# Changing an antibody against an ArsR family transcriptional regulator

The target was an ArsR family transcriptional regulator: MHEDVEEKIVCLLEEILKWIRFQGWRNVKDVLIDVLTDDLSKLIYHYSDGRSSREIAQKVSVSHVTVLRYWRKWAKVGIVEPIRVGGGTRYRKMFELEDFGIEVPEMEKEAEA

The starting antibody Fv, with heavy (HC) and light (LC) chains each numbered sequentially, was: VH: EVKLLESGPGLVQPSQTLSLTCTVSGFSLTDHEVSWVRQPPGKGLEWIAAIRGKGKKYYNSALKSRLSINRDTSKSQVFLKMNSLQTEDTAIYFCTRNRYYTPFVYWGPGTMVTVSS VL: DIQMTQSPPSLSASLGDKVTITCQASQDIIFSLAWYQQKPGKAPRQLIRYADELALGTPSRFSGSGSGRDFSFSISNVASEDIASYYCLQHSRGYTFGAGTKLEIK

This is the structural model for those sequences.
Amino acid sequence: MHEDVEEKIVCLLEEILKWIRFQGWRNVKDVLIDVLTDDLSKLIYHYSDGRSSREIAQKVSVSHVTVLRYWRKWAKVGIVEPIRVGGGTRYRKMFELEDFGIEVPEMEKEAEA
Amino acid sequence: EVKLLESGPGLVQPSQTLSLTCTVSGFSLTDHEVSWVRQPPGKGLEWIAAIRGKGKKYYNSALKSRLSINRDTSKSQVFLKMNSLQTEDTAIYFCTRNRYYTPFVYWGPGTMVTVSS
Amino acid sequence: DIQMTQSPPSLSASLGDKVTITCQASQDIIFSLAWYQQKPGKAPRQLIRYADELALGTPSRFSGSGSGRDFSFSISNVASEDIASYYCLQHSRGYTFGAGTKLEIK
Repeated sequence: MHEDVEEKIVCLLEEILKWIRFQGWRNVKDVLIDVLTDDLSKLIYHYSDGRSSREIAQKVSVSHVTVLRYWRKWAKVGIVEPIRVGGGTRYRKMFELEDFGIEVPEMEKEAEA
Repeated sequence: EVKLLESGPGLVQPSQTLSLTCTVSGFSLTDHEVSWVRQPPGKGLEWIAAIRGKGKKYYNSALKSRLSINRDTSKSQVFLKMNSLQTEDTAIYFCTRNRYYTPFVYWGPGTMVTVSS
Repeated sequence: DIQMTQSPPSLSASLGDKVTITCQASQDIIFSLAWYQQKPGKAPRQLIRYADELALGTPSRFSGSGSGRDFSFSISNVASEDIASYYCLQHSRGYTFGAGTKLEIK
């Protein structure tokens, strides 16, 4: 009797969670498309996997300040999360672009004359 | 050294088709996006069209019905065609290349096109 | 399509002045804005990329700021070689130049 009610509550909560995830997935894709509009932003986001802002900046040939500005903006819209590394704060992507059908651009070749 | 050089007819008549060529050197067209930008005398800059390294083409929506961008990667040339020319199409036409993810860093010197009877 | 509203269309300044030019985007472009200088008879030269990052070789008296829809470009200590037209460019969705600002010295 008591266990039957608890099992029903757990099943209902699991079903609610499935629908919340489904609705959240559509909203995430829409936000990613709306915010990541060019190749640079997609690449910075893709490489935000625990790397420092300076490591990312070097890979994509921008200043690390540009990376930090993107991170701050993305944190406000909820697509990156803070992580603590060595007393500093980095931001990590919460989503993989390819999971949402968003193509990761190829890196531009550096070593042309 | 990255270089771009425009060539074109100079003077054309209204209703004719403009054909411009951008000859590039120091890089491969398959690796970089090239754009056309024009500037009427005494007026501002206007982006016209782009072709990306993988060949995808983009056009200014206001001009799209009259434009065609193409390339010959083996000759390092990018081409622009514009149909149904009018006098307001008189401008200096530049070709320009992005650097990494920064737009329009390398420019040709431009070629003047005058559309007049 | 994103529209760019650049102000003012022209400026007169004395040597040593600080001048400010603004651009407003019709949509949020985050930081995808560049500033170009064009001297008469020449191709444009990029001075600033991503709203506030100086391009290679840009003197430190040039600066940019802003995000979202509202952007500013400033020249501190205006010099005679700064006589030019200045353009913003959005590159978030397609490419749109501002109408330009002509800078003259009094």

All structures here were predicted, and every binding outcome was computed from their interfaces rather than measured.

## 1. HC Asp31 to Glu, LC Ile30 to Trp

HC Asp31 in CDR-H1 formed a salt bridge with target Lys109, and LC Ile30 in CDR-L1 lay against target Val35, Tyr70 and Lys73. Modeling Glu and Trp in their places appeared to impair binding.

The complex could not be placed reliably. Tryptophan may have been too bulky, but either change could have been responsible. The starting design stayed.

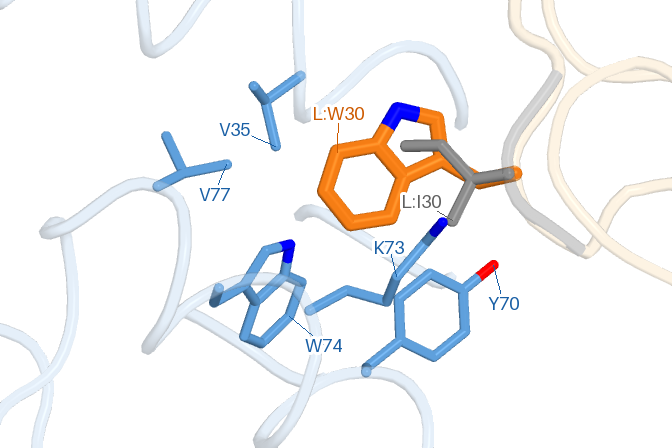
LC Ile30 to Trp, with the old side chain gray, the new one orange, and target residues including Val35, Tyr70 and Lys73 blue. These views use one predicted model apiece and draw its polar contacts as dashes; the description keeps to bonds found in a majority of the models.

## 2. HC Arg99 to His, LC Ser32 to Pro

HC Arg99 in CDR-H3 grazed target Glu108, while LC Ser32 hydrogen-bonded to target Asp38. With His and Pro there, predicted binding improved.

The antibody shifted. His99 settled against target Glu108, Glu110 and Ala111 and bonded to the Lys109 backbone, while Pro32 only brushed target Asp38 and Tyr70. The compact ring may have fitted better than arginine, or proline may have stiffened CDR-L1. Both changes were carried forward.

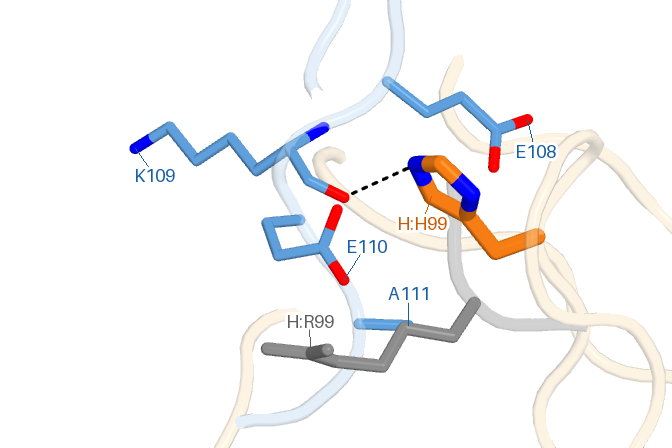
HC Arg99 to His beside target Glu108, Lys109, Glu110 and Ala111.

## 3. HC Tyr101 to Asn, LC Ile29 to Val

Consider HC Tyr101, which now touched target Leu40 and Val62 and bonded to the Ser63 backbone, and LC Ile29, which skimmed target Thr37. Changing them to Asn and Val was predicted to help binding.

Asn101 hydrogen-bonded to the backbone of target Val60 and Ser61, and Val29 made no lasting contact. A small amide plausibly suited that exposed backbone, though the changes were not separated. Both joined the best design so far.

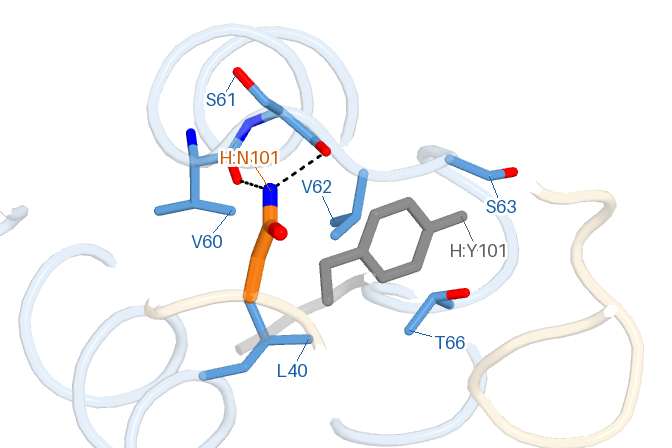
HC Tyr101 to Asn near target Leu40, Val60, Ser61, Val62 and Ser63.

## 4. HC Tyr58 to Leu

HC Tyr58 in CDR-H2 had no consistent contact with the target. The change to Leu boosted predicted affinity.

Leu58 did not reach the target either. Elsewhere, HC His99 gained contact with target Glu108 and HC Tyr100 with target Asp39, while HC Asn101 lost its bonds to the target backbone. The benefit was presumably indirect, and the contacts did not explain it. Leu58 was kept.

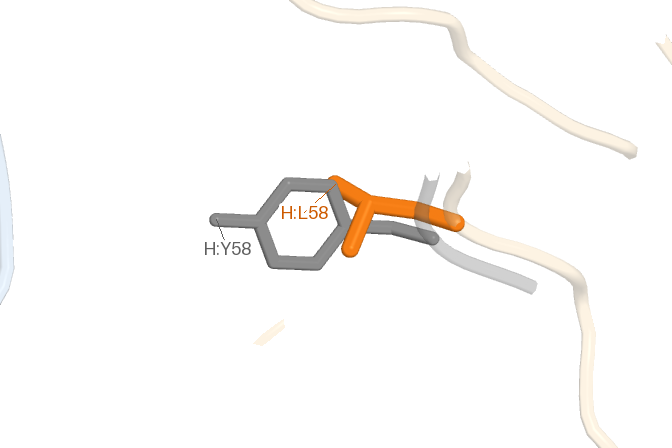
HC Tyr58 to Leu, with no target residue close enough to draw.

## 5. HC Arg97 to Tyr, HC Tyr100 to Met

HC Arg97 lightly touched target Glu108. HC Tyr100 nestled among target Asp39, Leu40, Leu43, Val60 and Met107 and bonded to the Glu108 backbone. With Tyr97 and Met100, modeled binding worsened.

Tyr97 reached target Ala111. Met100 retained much of the hydrophobic contact but lost target Asp39 and Val60, suggesting that a flexible chain filled this site less well than a ring. Neither change was kept.

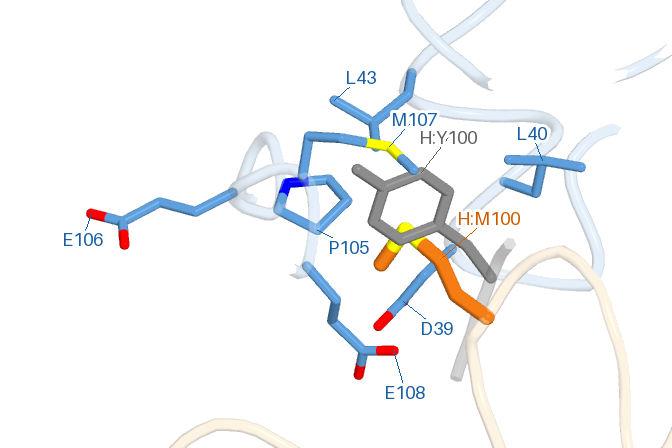
HC Tyr100 to Met among target Asp39, Leu40, Leu43, Met107 and Glu108.

## 6. HC Arg97 to Lys, LC Arg93 to Lys

HC Arg97 sat at the edge of target Glu108. LC Arg93 in CDR-L3 touched target Thr37 and held Asp34 by a salt bridge and a backbone hydrogen bond. The model with lysine at both positions appeared to bind less well.

Lys97 gained a salt bridge with target Glu110, but Lys93 lost its grip. Arginine's branched tip can bond in several directions at once, so charge alone was probably insufficient at LC 93. Both arginines stayed.

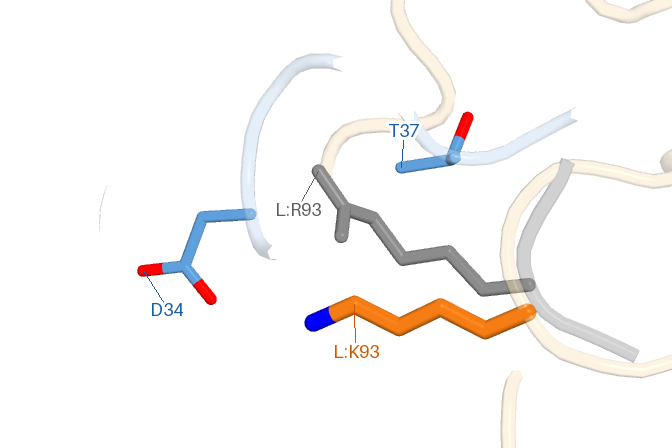
LC Arg93 to Lys near target Asp34 and Thr37.

## 7. LC Phe31 to Ile, LC Ser92 to Leu

LC Phe31 rested on target Arg69 and Tyr70, and LC Ser92 hydrogen-bonded to target Thr37. With Ile and Leu substituted, predicted binding suffered badly.

No dependable arrangement emerged. The changes removed a flat aromatic face and a small hydroxyl, and either loss could have mattered. Both were discarded.

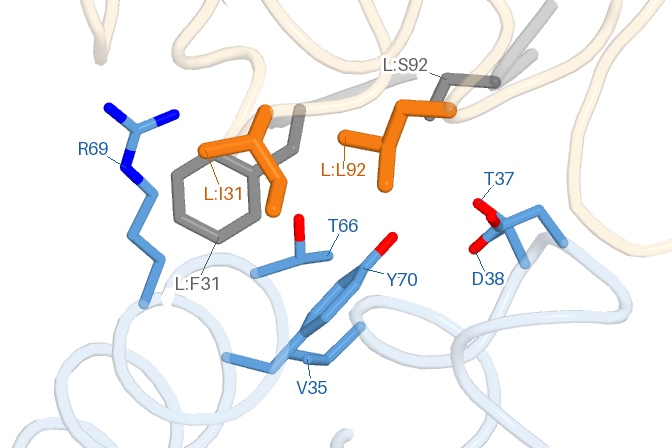
LC Phe31 to Ile and Ser92 to Leu near target Thr37, Arg69 and Tyr70.

## 8. LC Ile30 to Met, LC Phe31 to Glu

Take LC Ile30, against target Val35 and Lys73, and LC Phe31, against target Arg69 and Tyr70. Changing them to Met and Glu was predicted to hurt binding.

Both kept their partners, and Glu31 added a salt bridge with target Arg69. That exposed charge pair may not have repaid the lost aromatic surface, or methionine may have fitted more loosely. The best design so far stood.

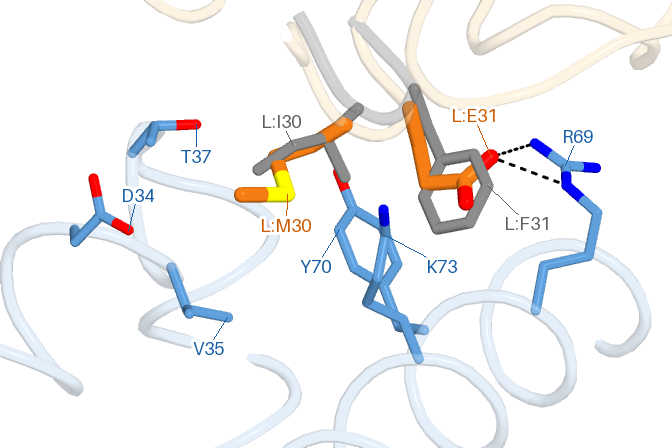
LC Ile30 to Met and Phe31 to Glu beside target Val35, Arg69, Tyr70 and Lys73.

## 9. LC Ser92 to Lys

The hydroxyl-bearing LC Ser92 hydrogen-bonded to target Thr37. The change to Lys severely compromised predicted affinity.

The model gave no trustworthy placement. This single change suggested that the site needed a small polar residue, and that serine's loss could have accounted for candidate 7 as well. Ser92 stayed.

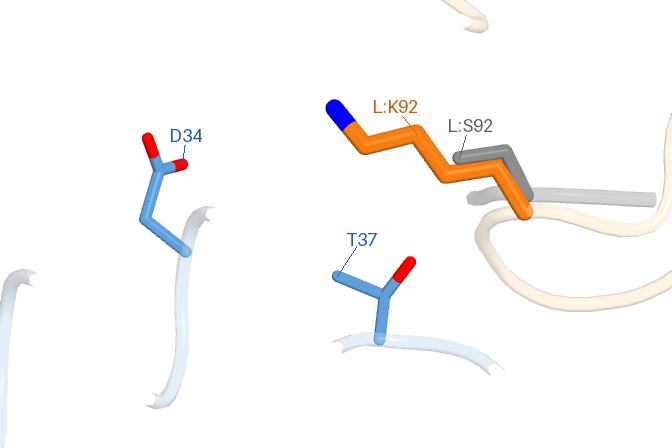
LC Ser92 to Lys near target Asp34 and Thr37.

## 10. HC Asn101 to Thr, LC Asp52 to Glu

HC Asn101 now hydrogen-bonded to target Glu108, and LC Asp52 in CDR-L2 formed a salt bridge with target Arg69. With Thr and Glu, computed binding roughly held.

Thr101 only skimmed target Val60, Ser61 and Glu112, while Glu52 preserved the salt bridge. Asparagine's bond seemed dispensable and either acid adequate, unless the effects canceled. Neither change was adopted.

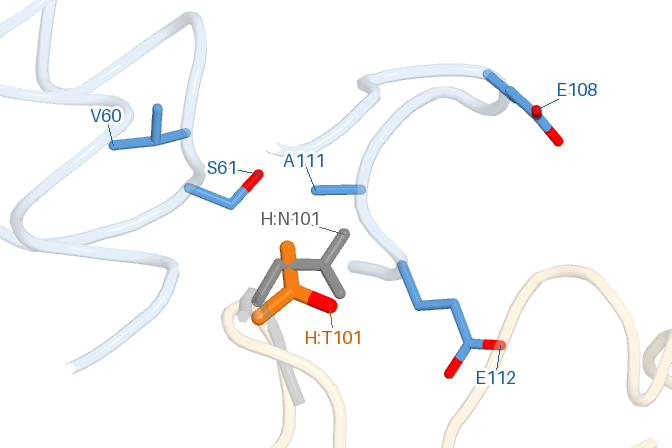
HC Asn101 to Thr near target Val60, Ser61, Glu108 and Glu112.

## 11. HC Tyr100 to Phe, LC Ser92 to Asp

HC Tyr100 occupied the patch around target Leu43 and bonded to the Glu108 backbone, while LC Ser92 bonded to target Thr37. Modeling Phe and Asp appeared to impair binding greatly.

Phe100 lost its hydrogen bond and its contact with target Asp39 and Leu40. Asp92 bonded to target Thr37 through its own backbone. The missing hydroxyls, or a new acid near target Asp34 and Asp38, may have been the cost. Both changes were dropped.

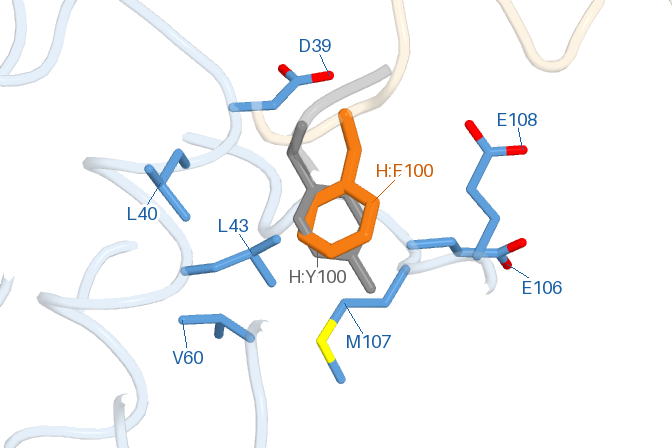
HC Tyr100 to Phe among target Asp39, Leu40, Leu43, Val60, Met107 and Glu108.

## 12. HC Arg52 to Asn

HC Arg52 in CDR-H2 formed a salt bridge with target Asp39. With Asn there, predicted binding suffered heavily.

The short, neutral side chain lost touch with the target, the antibody shifted, and HC His99 and Tyr100 lost contacts too. The salt bridge probably anchored the heavy chain. Arg52 was retained.

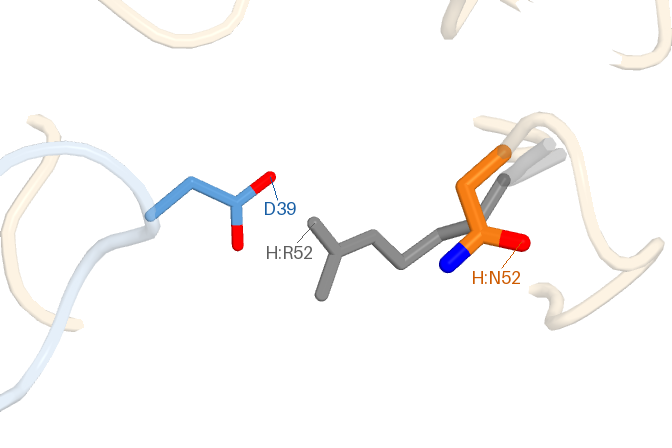
HC Arg52 to Asn near target Asp39.

## 13. HC Arg97 to Pro

Consider HC Arg97, with its faint contact to target Glu108. Changing it to Pro was predicted to leave binding about the same.

Pro97 made no steady contact, and HC Tyr100 traded some interactions for others. This tolerance suggested that candidates 5 and 6 suffered mainly from their other changes. The best design so far was unchanged.

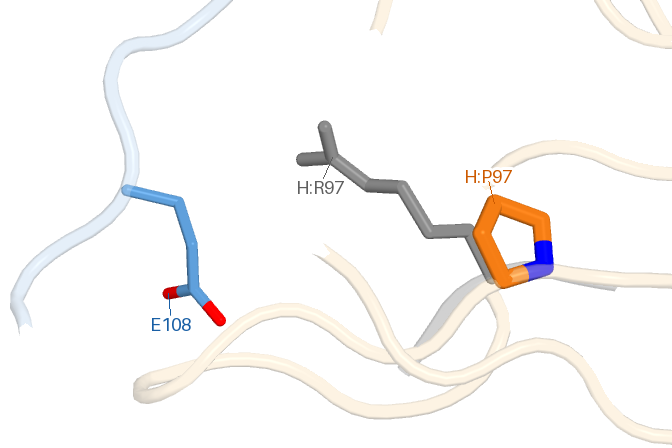
HC Arg97 to Pro near target Glu108.

## 14. LC Ile30 to Tyr, LC Glu53 to Gln

LC Ile30 touched target Val35 and Lys73. LC Glu53 lay against target Val62 and Ser63 and bonded to Thr66 and the Ser63 backbone. The changes to Tyr and Gln sharply compromised predicted affinity.

Tyr30 added contact with target Thr37. Gln53 bonded to target Ser63 and Thr66 but lost the backbone bond and close packing. A neutral amide may have gripped that spot less well, or the ring may have crowded CDR-L1. Neither was kept.

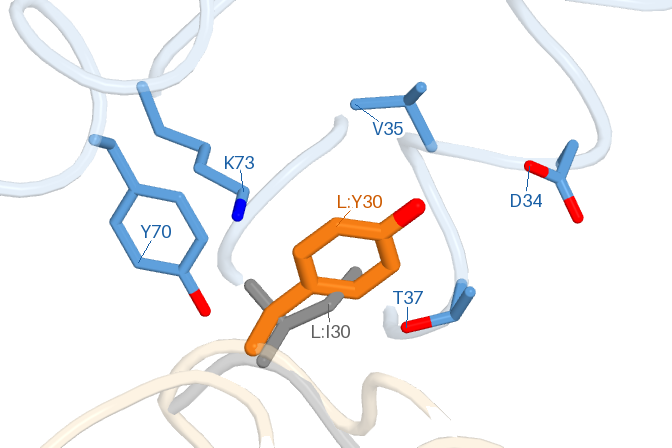
LC Ile30 to Tyr near target Val35, Thr37 and Lys73.

## 15. HC Tyr100 to Leu, LC Phe31 to Leu

HC Tyr100 covered target Leu40, Leu43, Val60 and Met107, and LC Phe31 lay on target Arg69 and Tyr70. With leucine at both, modeled binding worsened greatly.

The binding arrangement became uncertain. Leucine kept the hydrophobic character but presumably could not replace the broad ring at one or both sites. Both aromatics stayed.

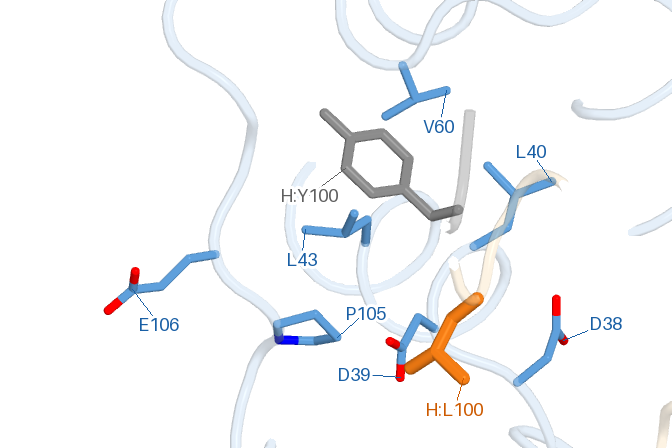
HC Tyr100 to Leu, laid onto the earlier design's pose, near target Asp39, Leu40, Leu43 and Val60.

## 16. HC Asp31 to Lys, LC Tyr50 to Leu

HC Asp31 now sat near the like-charged target Glu106, and LC Tyr50 pressed against target Leu40 and Thr66. The model with Lys and Leu appeared to bind far less well.

Lys31 found no partner despite its reversed charge. Leu50 touched target Leu40 and Val62 but not Thr66, and HC His99 and Tyr100 lost contacts. Removing the ring may have unsettled the interface, though its effect was not isolated. Both changes were dropped.

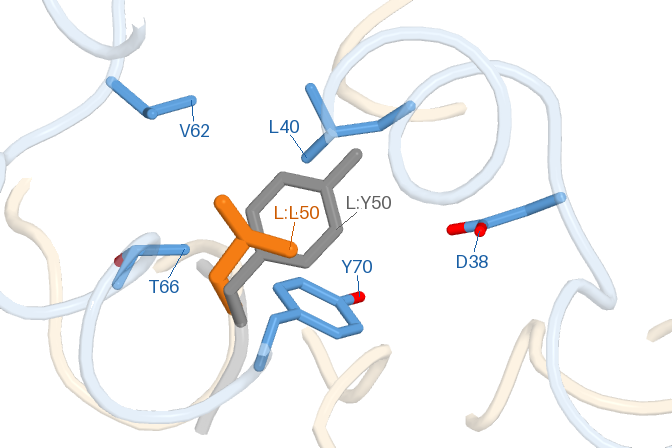
LC Tyr50 to Leu near target Leu40, Val62 and Thr66.

## 17. HC Tyr100 to Gln

HC Tyr100 combined hydrophobic packing with a bond to the target's Glu108 backbone. With Gln there, predicted binding suffered.

Gln100 hydrogen-bonded to target Asp39 and the backbone of Glu106 and Glu108, but left Leu40, Leu43 and Val60. Extra polar bonds apparently could not replace that nonpolar contact. Tyr100 stayed.

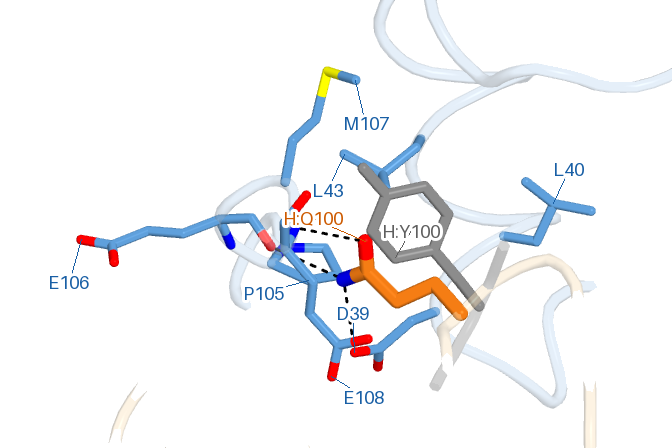
HC Tyr100 to Gln among target Asp39, Leu40, Leu43, Glu106 and Glu108.

## The final design and what the target favored

Candidate 4 was best overall, with a confidently modeled interface and far better predicted binding than the start. It carried HC Tyr58 to Leu, Arg99 to His and Tyr101 to Asn, plus LC Ile29 to Val and Ser32 to Pro.

Its sequence was: VH: EVKLLESGPGLVQPSQTLSLTCTVSGFSLTDHEVSWVRQPPGKGLEWIAAIRGKGKKLYNSALKSRLSINRDTSKSQVFLKMNSLQTEDTAIYFCTRNHYNTPFVYWGPGTMVTVSS VL: DIQMTQSPPSLSASLGDKVTITCQASQDVIFPLAWYQQKPGKAPRQLIRYADELALGTPSRFSGSGSGRDFSFSISNVASEDIASYYCLQHSRGYTFGAGTKLEIK

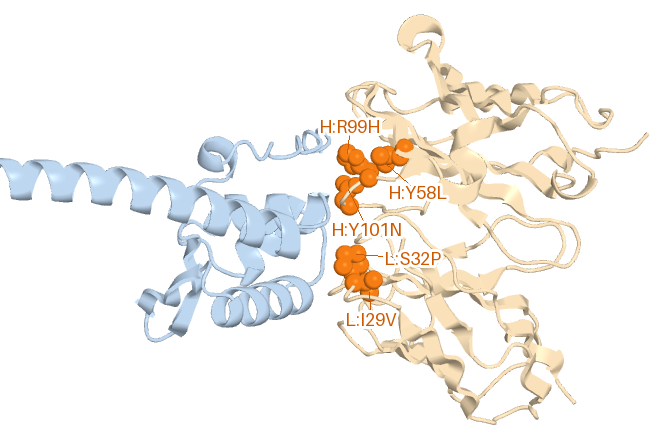
The final complex, with the target pale blue, the antibody pale orange, and side chains that differ from the start as orange spheres.

The predictions most clearly favored three residues, each tested by a single change: a long, positive Arg at HC 52 for target Asp39, a small polar Ser at LC 92 for target Thr37, and Tyr at HC 100, whose ring covered target Leu40, Leu43, Val60 and Met107 while it bonded to the Glu108 backbone.

Paired changes gave weaker support for aromatics at LC 31, against target Arg69 and Tyr70, and LC 50, against target Leu40 and Thr66. They also pointed to Ile at LC 30 for target Val35 and Lys73, Glu at LC 53 for target Ser63 and Thr66, Arg at LC 93 for target Asp34, and either acid at LC 52 for target Arg69. Compact polar residues seemed to suit HC 99 and 101, while HC 97 was permissive.

The predictions argued against enlarging LC 92, shortening and neutralizing HC 52, and giving up an aromatic contact for extra hydrogen bonds or a salt bridge.